# Designing a minibinder against an L,D-TPase catalytic domain

The target is an L,D-TPase catalytic domain-containing protein from Actinomycetes.

Target sequence: MRPGDKSGQVRELQARLRQIAWFNAAPTGQYGSVTTSAVKGFQGKRGLPKTGTVDEVTWQRLLNMTTEPTHAQLYAPAPGALDAPDPRCMTGRVLCISKTSNSLRWMSDGKVLSSMDVRFGAAATPTREGTHYIYNKVRDDWSRLYNSPMPFAMYFDGGQAVHYSADFAARGYNGASHGCVNVRDRAKIAALFDAVAIGTKVVIYR

Starting binder sequence: DEEEFERLLRRAARRARRRLGFDRPLSPEDEEEIREQARRLLKEYRKNRDLFPFGEEEFLQKVVEQYLWHKFF

Computed backbone of the complex, before any changes:
């Protein structure tokens, strides 16, 4: 597959790249510049030549990291449509976290200062909804459960924190946390960590 | 003072253990680590007291819950 192609296989390519967050638009079946950039990004991360074309090696690597797309995934709308913030997010400085739109919005008196994608806990270890308060911040934390770094951890309830996740950056929504709120944009959460103070309100809602 | 802190931390620890269903004994090393974290974080809590809708015991409960969760869950 290459730039200019139009097919059902191009739609599958786009949907699979979206599963692992390299493609950030609606699958169209048309191999345009957004698809080319997504393929180059994927190739670079995997140590492949950054050709922007999908050869056998690139395709097999992508298949091994993704699942067969559902019809809903093949025809999904563009990502990034945000729901209305919960009323509790509209006053003061708030981490406004929606399970409906899988988003965290850093807000001040109803104004969105920053927005980022998030992933939540599995059904067995759900991220706890409600109003919480940041009570601890750890810049370079560690997960004993996953034996991995938890950069920029901002704790809001028991062992649950907002933190950067390399797994979420790599796997997208093809996975879950053990209850923490995972962020995949490292630069955004690094800035957020510097802005968030102990006592900051956190609202987690559906 | 120190004696009051210890009483408060003991109450918070009992509540944290109940909430998590954690009924194993803790090593002296774990208890000392919890105590050290609790003292440090309580200073930050006191600087920001007006932002929290709960008192020191509930704050310390969250500190103990974090330690137990990360080490044993």

Every structure and outcome here is a computed prediction, not an experimental measurement.

## Helix 3 and its neighbours

The first candidate combines K62E and E65R in binder helix 3. K62 packs against the target's Y135, makes a backbone hydrogen bond with it and forms a salt bridge with target D157, which also lies near E65. The modelled interface deteriorates sharply, and no reliable pose emerges. Replacing a salt bridge with repulsion could be responsible, though either mutation may contribute.

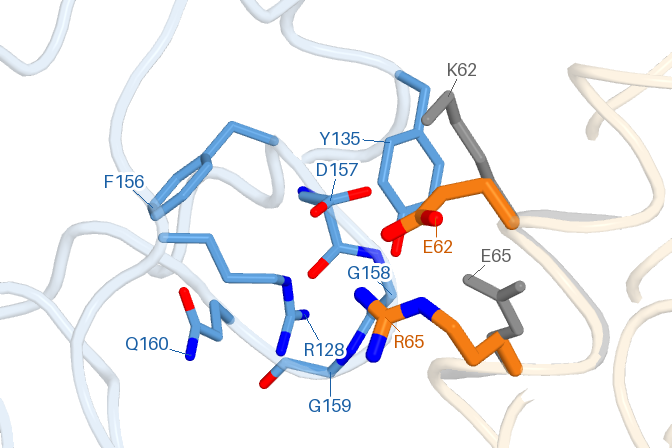
K62E and E65R overlaid near target Y135 and D157, with old side chains gray, new ones orange and target residues blue. These views use one predicted model apiece and draw its polar contacts as dashes; the text follows the consensus of the predictions, so the two can differ.

Next comes K71R, at a lysine resting against the target's R144. The modelled interface is essentially unchanged. Arginine keeps both the packing and the like-charge pairing, so the lysine stays.

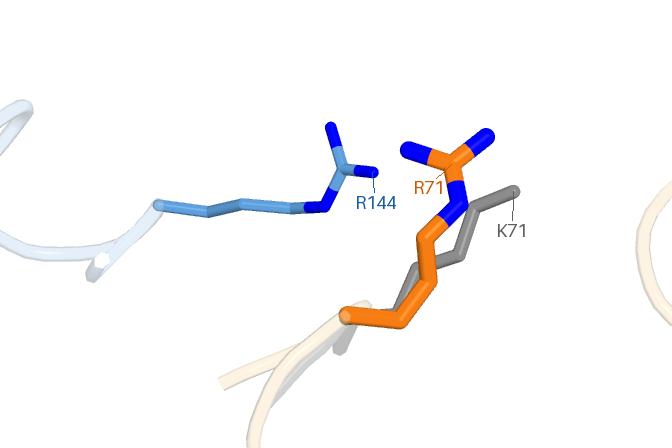
K71R beside target R144.

L41E and F59L alter a helix 2 leucine touching target N136 and a helix 3 phenylalanine touching target Y135. The modelled interface deteriorates badly, leaving the binder without a convincing placement. Adding a charge at one packing site while shrinking the other plausibly undermines the fit.

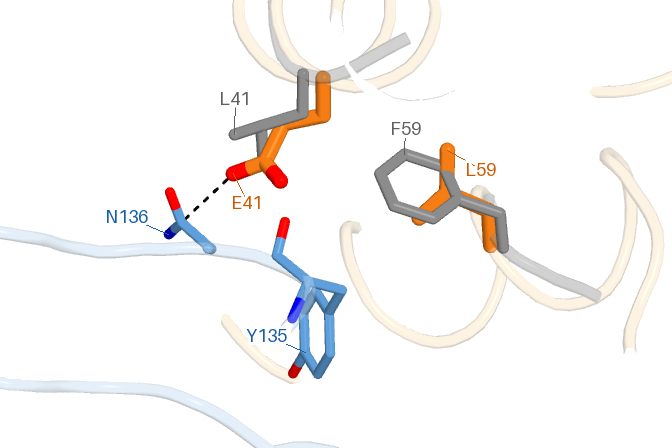
L41E and F59L with target Y135 and N136.

E44D in helix 2 arrives with F54Y in the following loop. The original residues only graze the target, at I198 and Y133 respectively. Here the modelled interface improves greatly, and this becomes the working design. D44 packs against I198, while Y54 brushes Y133 and Y135. These small changes hardly explain the gain, and neither mutation can be credited alone.

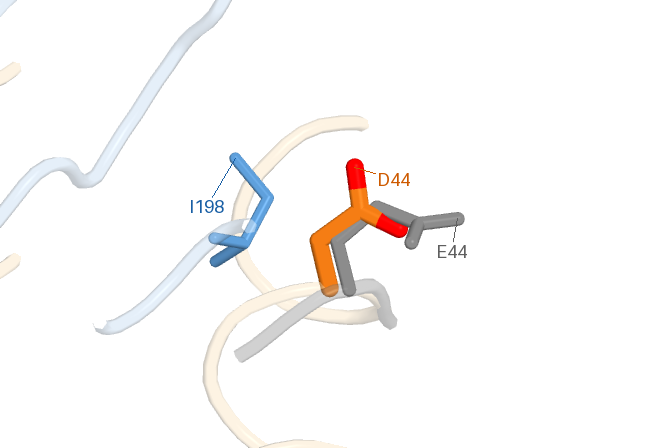
E44D next to target I198.

## Around the target's Y135 and G158

E65D and Q66H change adjacent binder residues. In the working design, E65 touches target G158 near D157, while Q66 hydrogen-bonds to Y135 and N136 and lies against Y155 and G159. A steep deterioration of the modelled interface follows, with no dependable pose. Aspartate keeps the unfavorable charge, and histidine may fit poorly where a flexible side chain sat.

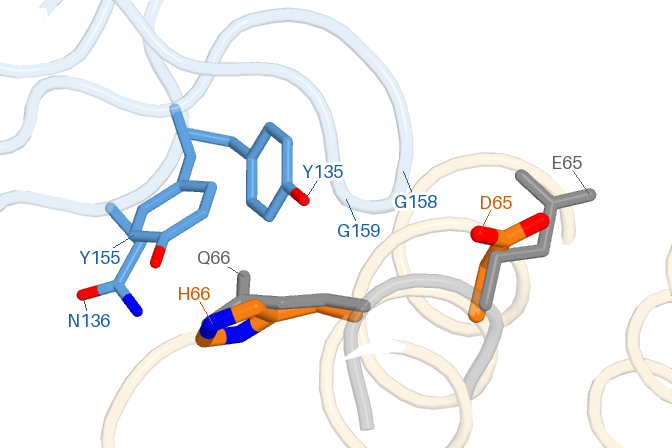
E65D and Q66H among target Y135, N136, Y155 and G158.

Another candidate pairs N48I, at an asparagine touching target I198, with E65Y, at the glutamate beside G158. The modelled interface deteriorates severely, and the binder's position becomes uncertain. Removing the charge near D157 is not enough here; perhaps tyrosine crowds the target's glycine loop, or isoleucine disturbs helix 2.

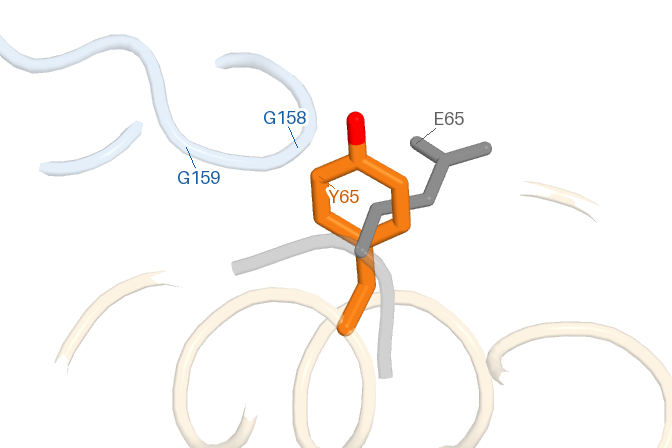
E65Y near target G158 and G159.

L41F and H70Y enlarge the leucine against target N136 and the histidine against M150 and Y155. Again the modelled interface deteriorates heavily, without a trustworthy pose. Either site may lack room for a larger ring.

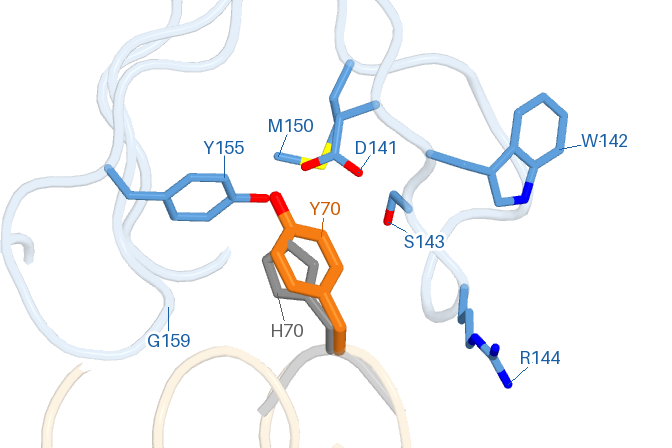
H70Y overlaid near target M150, Y155 and G159.

L41F returns with Q66N, which shortens the glutamine bonded to target Y135 and N136. The modelled interface deteriorates substantially as the binder shifts. F41 now meets Y135, Y155 and G159, and N66 lies against G158 and G159. Binder R40 gains a salt bridge with target D141 and binder D44 bonds to N136, but binder R19 loses its salt bridge to D157. The new contacts apparently cannot replace the original arrangement.

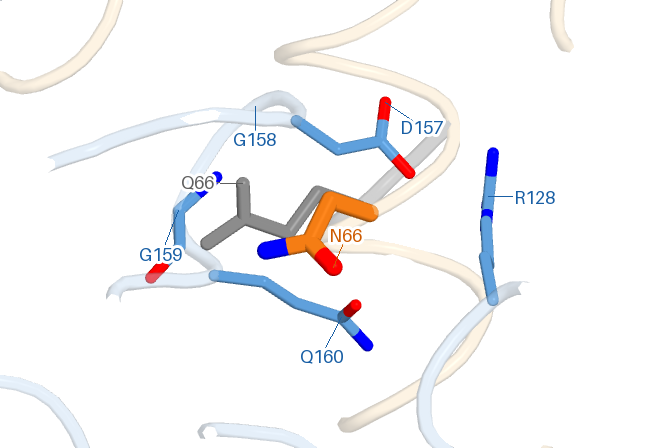
Q66N in an overlay near target D157, G158 and G159.

L51R changes a leucine resting on target G199, and the accompanying Q66P replaces the same hydrogen-bonding glutamine. The result is a large deterioration of the modelled interface. In a shifted pose, R51 still touches G199, but P66 scarcely reaches G158. Binder V63 and Y67 move onto Y135 as K62 stops packing there, and the R19 salt bridge disappears. Proline lacks a backbone NH and may distort helix 3.

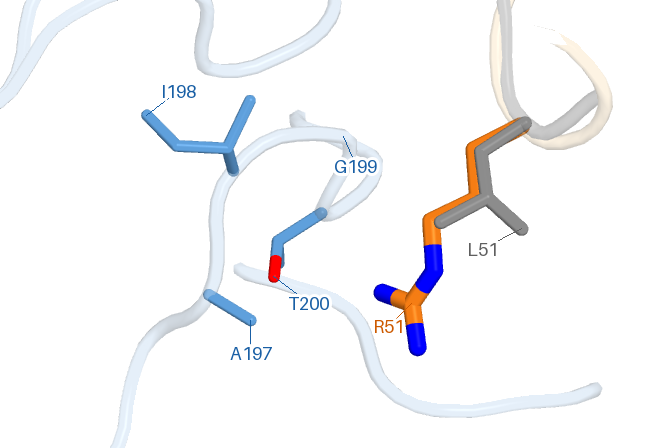
L51R beside target I198 and G199.

Q66K is then tried alone, at the glutamine spanning target Y135, N136, Y155 and G159. The modelled interface holds about level, so the mutation is not kept. Lysine preserves the packing on Y155 and G159 but drops the hydrogen bonds, and binder E65 leaves G158. This suggests that a long, flexible side chain matters more here than those particular bonds.

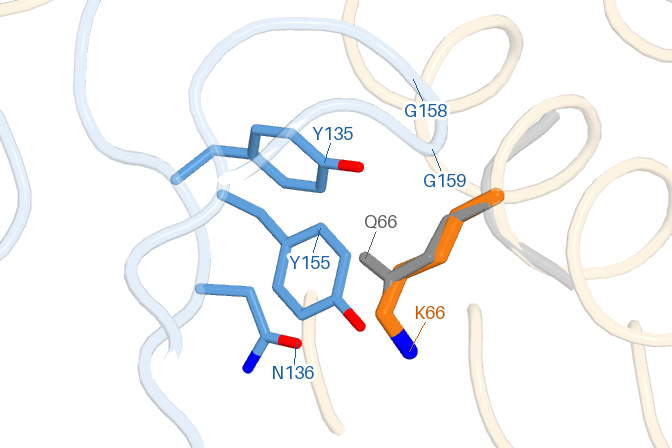
Q66K with target Y135, N136, Y155 and G159.

## The binder's C-terminal end

H70F replaces the histidine packed against target M150 and Y155. The modelled interface deteriorates, even though phenylalanine keeps those neighbours and adds S143 and G159. In the starting design, histidine could hydrogen-bond to Y155 and the G159 backbone. Its compact, polar ring may suit this site better than a larger one, consistent with the H70Y candidate.

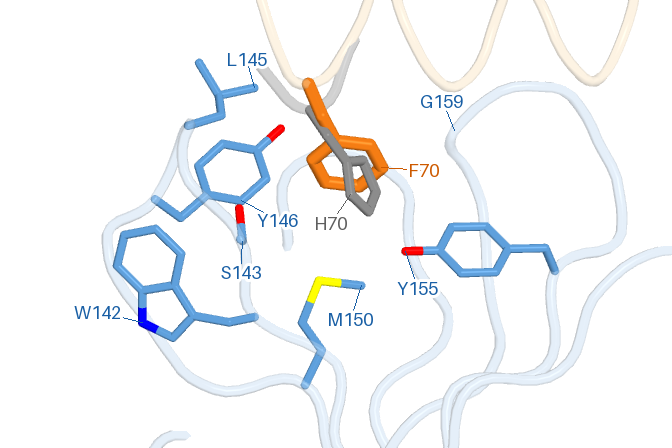
H70F among target S143, M150, Y155 and G159.

F73M changes the binder's last residue, which only skims target L145 and H178. This makes no real difference to the modelled interface, and F73 stays. Methionine is similarly peripheral, brushing L145 and Y146.

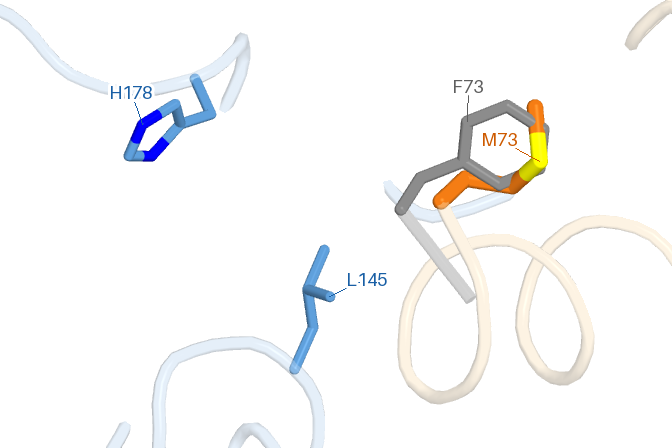
F73M near target L145 and H178.

## From the target's D157 to G199

K62Q and E65P alter the lysine that links target Y135 and D157, and the glutamate against G158. The modelled interface deteriorates drastically. The binder adopts a different pose, with Q62 on Y133 and P65 making no lasting contact. The lost salt bridge and a proline inside the helix are both plausible causes.

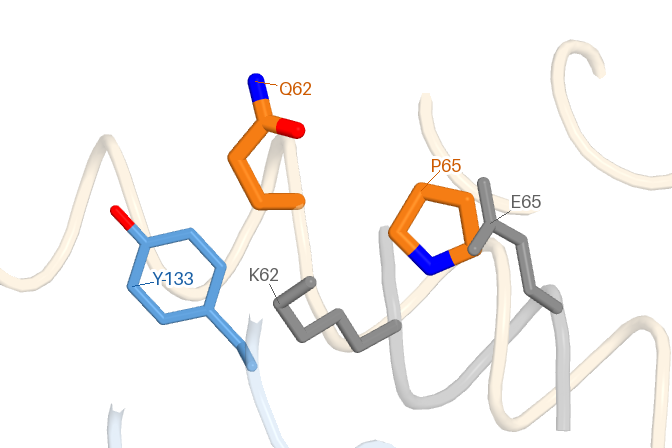
K62Q and E65P in an overlay with target Y133.

F52Y modifies the loop residue nestled among target Y133, I134, Y135, I198 and G199, while Q66V replaces the glutamine bonded to Y135 and N136. The modelled interface deteriorates markedly, and no credible pose remains. A hydroxyl may be unwelcome in that largely hydrophobic patch, and short, branched valine is a poor helix former.

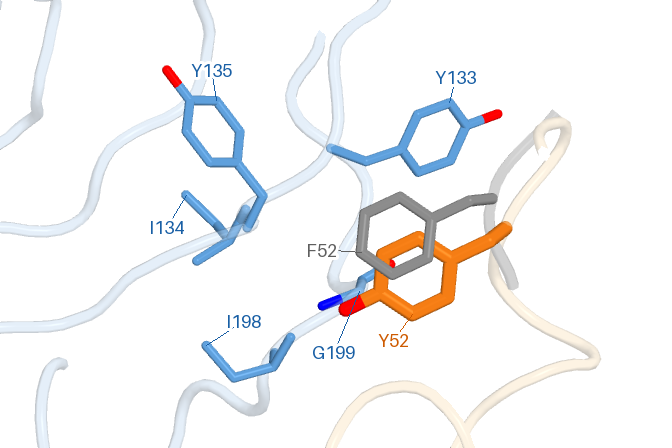
F52Y among target Y133, I134, Y135, I198 and G199.

R19K changes the helix 1 arginine that touches target R128 and pairs with D157; L41A trims the leucine against N136. With both, the modelled interface deteriorates sharply and the pose is unresolved. Lysine keeps the charge but has less reach, and alanine offers less packing surface, so either could matter.

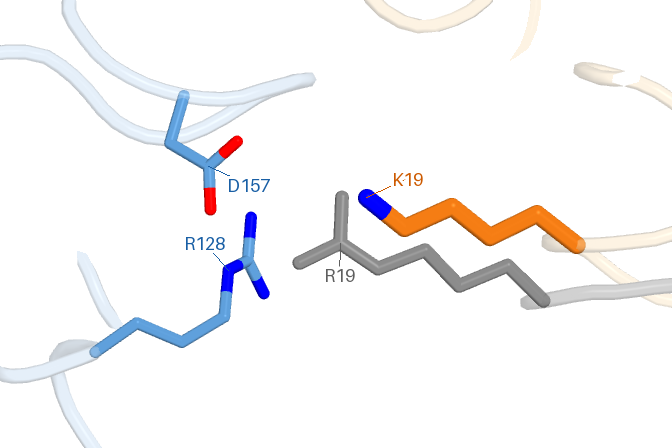
R19K near target R128 and D157.

L51N puts a polar residue in place of the leucine on target G199. The modelled interface improves, making this the working design. Asparagine retains the G199 contact and adds a hydrogen bond to the backbone of I198. Satisfying that backbone group probably explains the gain.

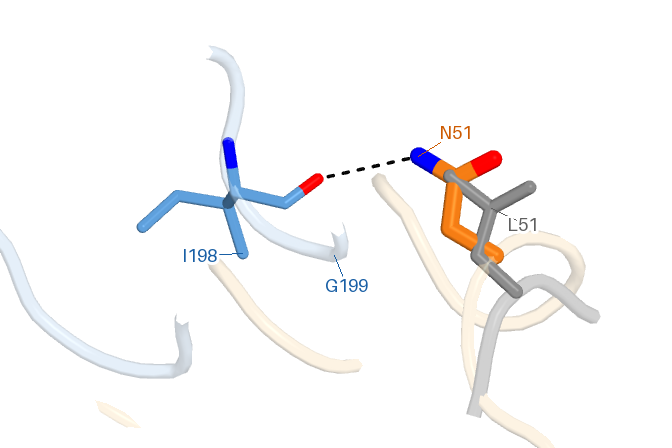
L51N with target I198 and G199.

K62H is combined with Q66K. At this point K62 packs on target Y135 and pairs with D157, while Q66 bonds to Y135 and N136 and touches Y155 and G159. The modelled interface improves, and both mutations are kept. H62 gives up the salt bridge but packs against Y135 and D157, with a backbone hydrogen bond to Y135 and a bond to the G158 backbone. K66 bonds to N136 and packs on Y155. Since Q66K alone was neutral in an earlier background, the gain likely comes from H62 or from the pairing.

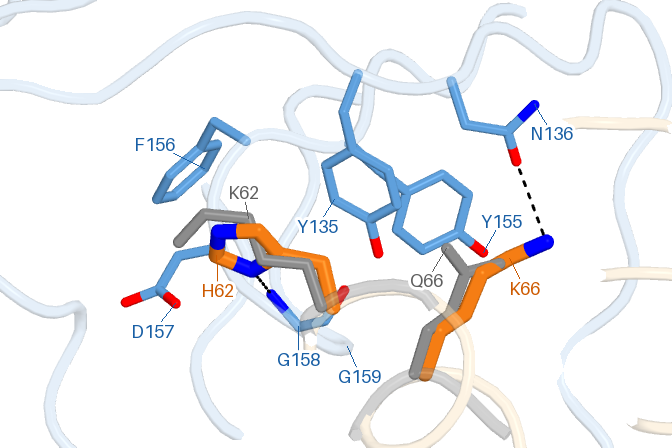
K62H and Q66K with target Y135, N136, Y155, D157 and G158.

## What the target wants

The best design carries E44D, L51N, F54Y, K62H and Q66K. Its modelled interface is confidently placed and much improved over the start.

Final binder sequence: DEEEFERLLRRAARRARRRLGFDRPLSPEDEEEIREQARRLLKDYRKNRDNFPYGEEEFLQHVVEKYLWHKFF

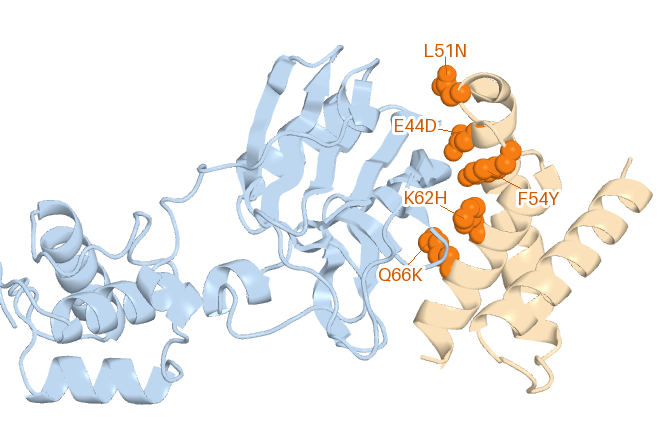
The final complex, with the target pale blue, the binder pale orange and side chains that differ from the start as orange spheres.

The predictions favor nonpolar packing along the target's Y133–N136 strand, supplied by binder F52, P53, F59 and L41, with W69 against target G159 and H178. Support for these residues comes from contacts and paired mutations, so their individual importance is uncertain.

Around that core, the models favor polar side chains able to reach target backbone: asparagine at binder position 51, histidine at 70, and histidine at 62 alongside K66. Position 66 appears to need a long, flexible residue such as glutamine or lysine. Keep D44 and Y54 together, and retain R19 opposite target D157. Binder positions 71 and 73 tolerate conservative swaps.

The predictions argue against phenylalanine at 70 and, less directly, against prolines in helix 3, an acidic residue at 62, short side chains at 66 and replacing L41. Extra contacts alone do not ensure a better modelled interface, especially when they come with a shifted pose.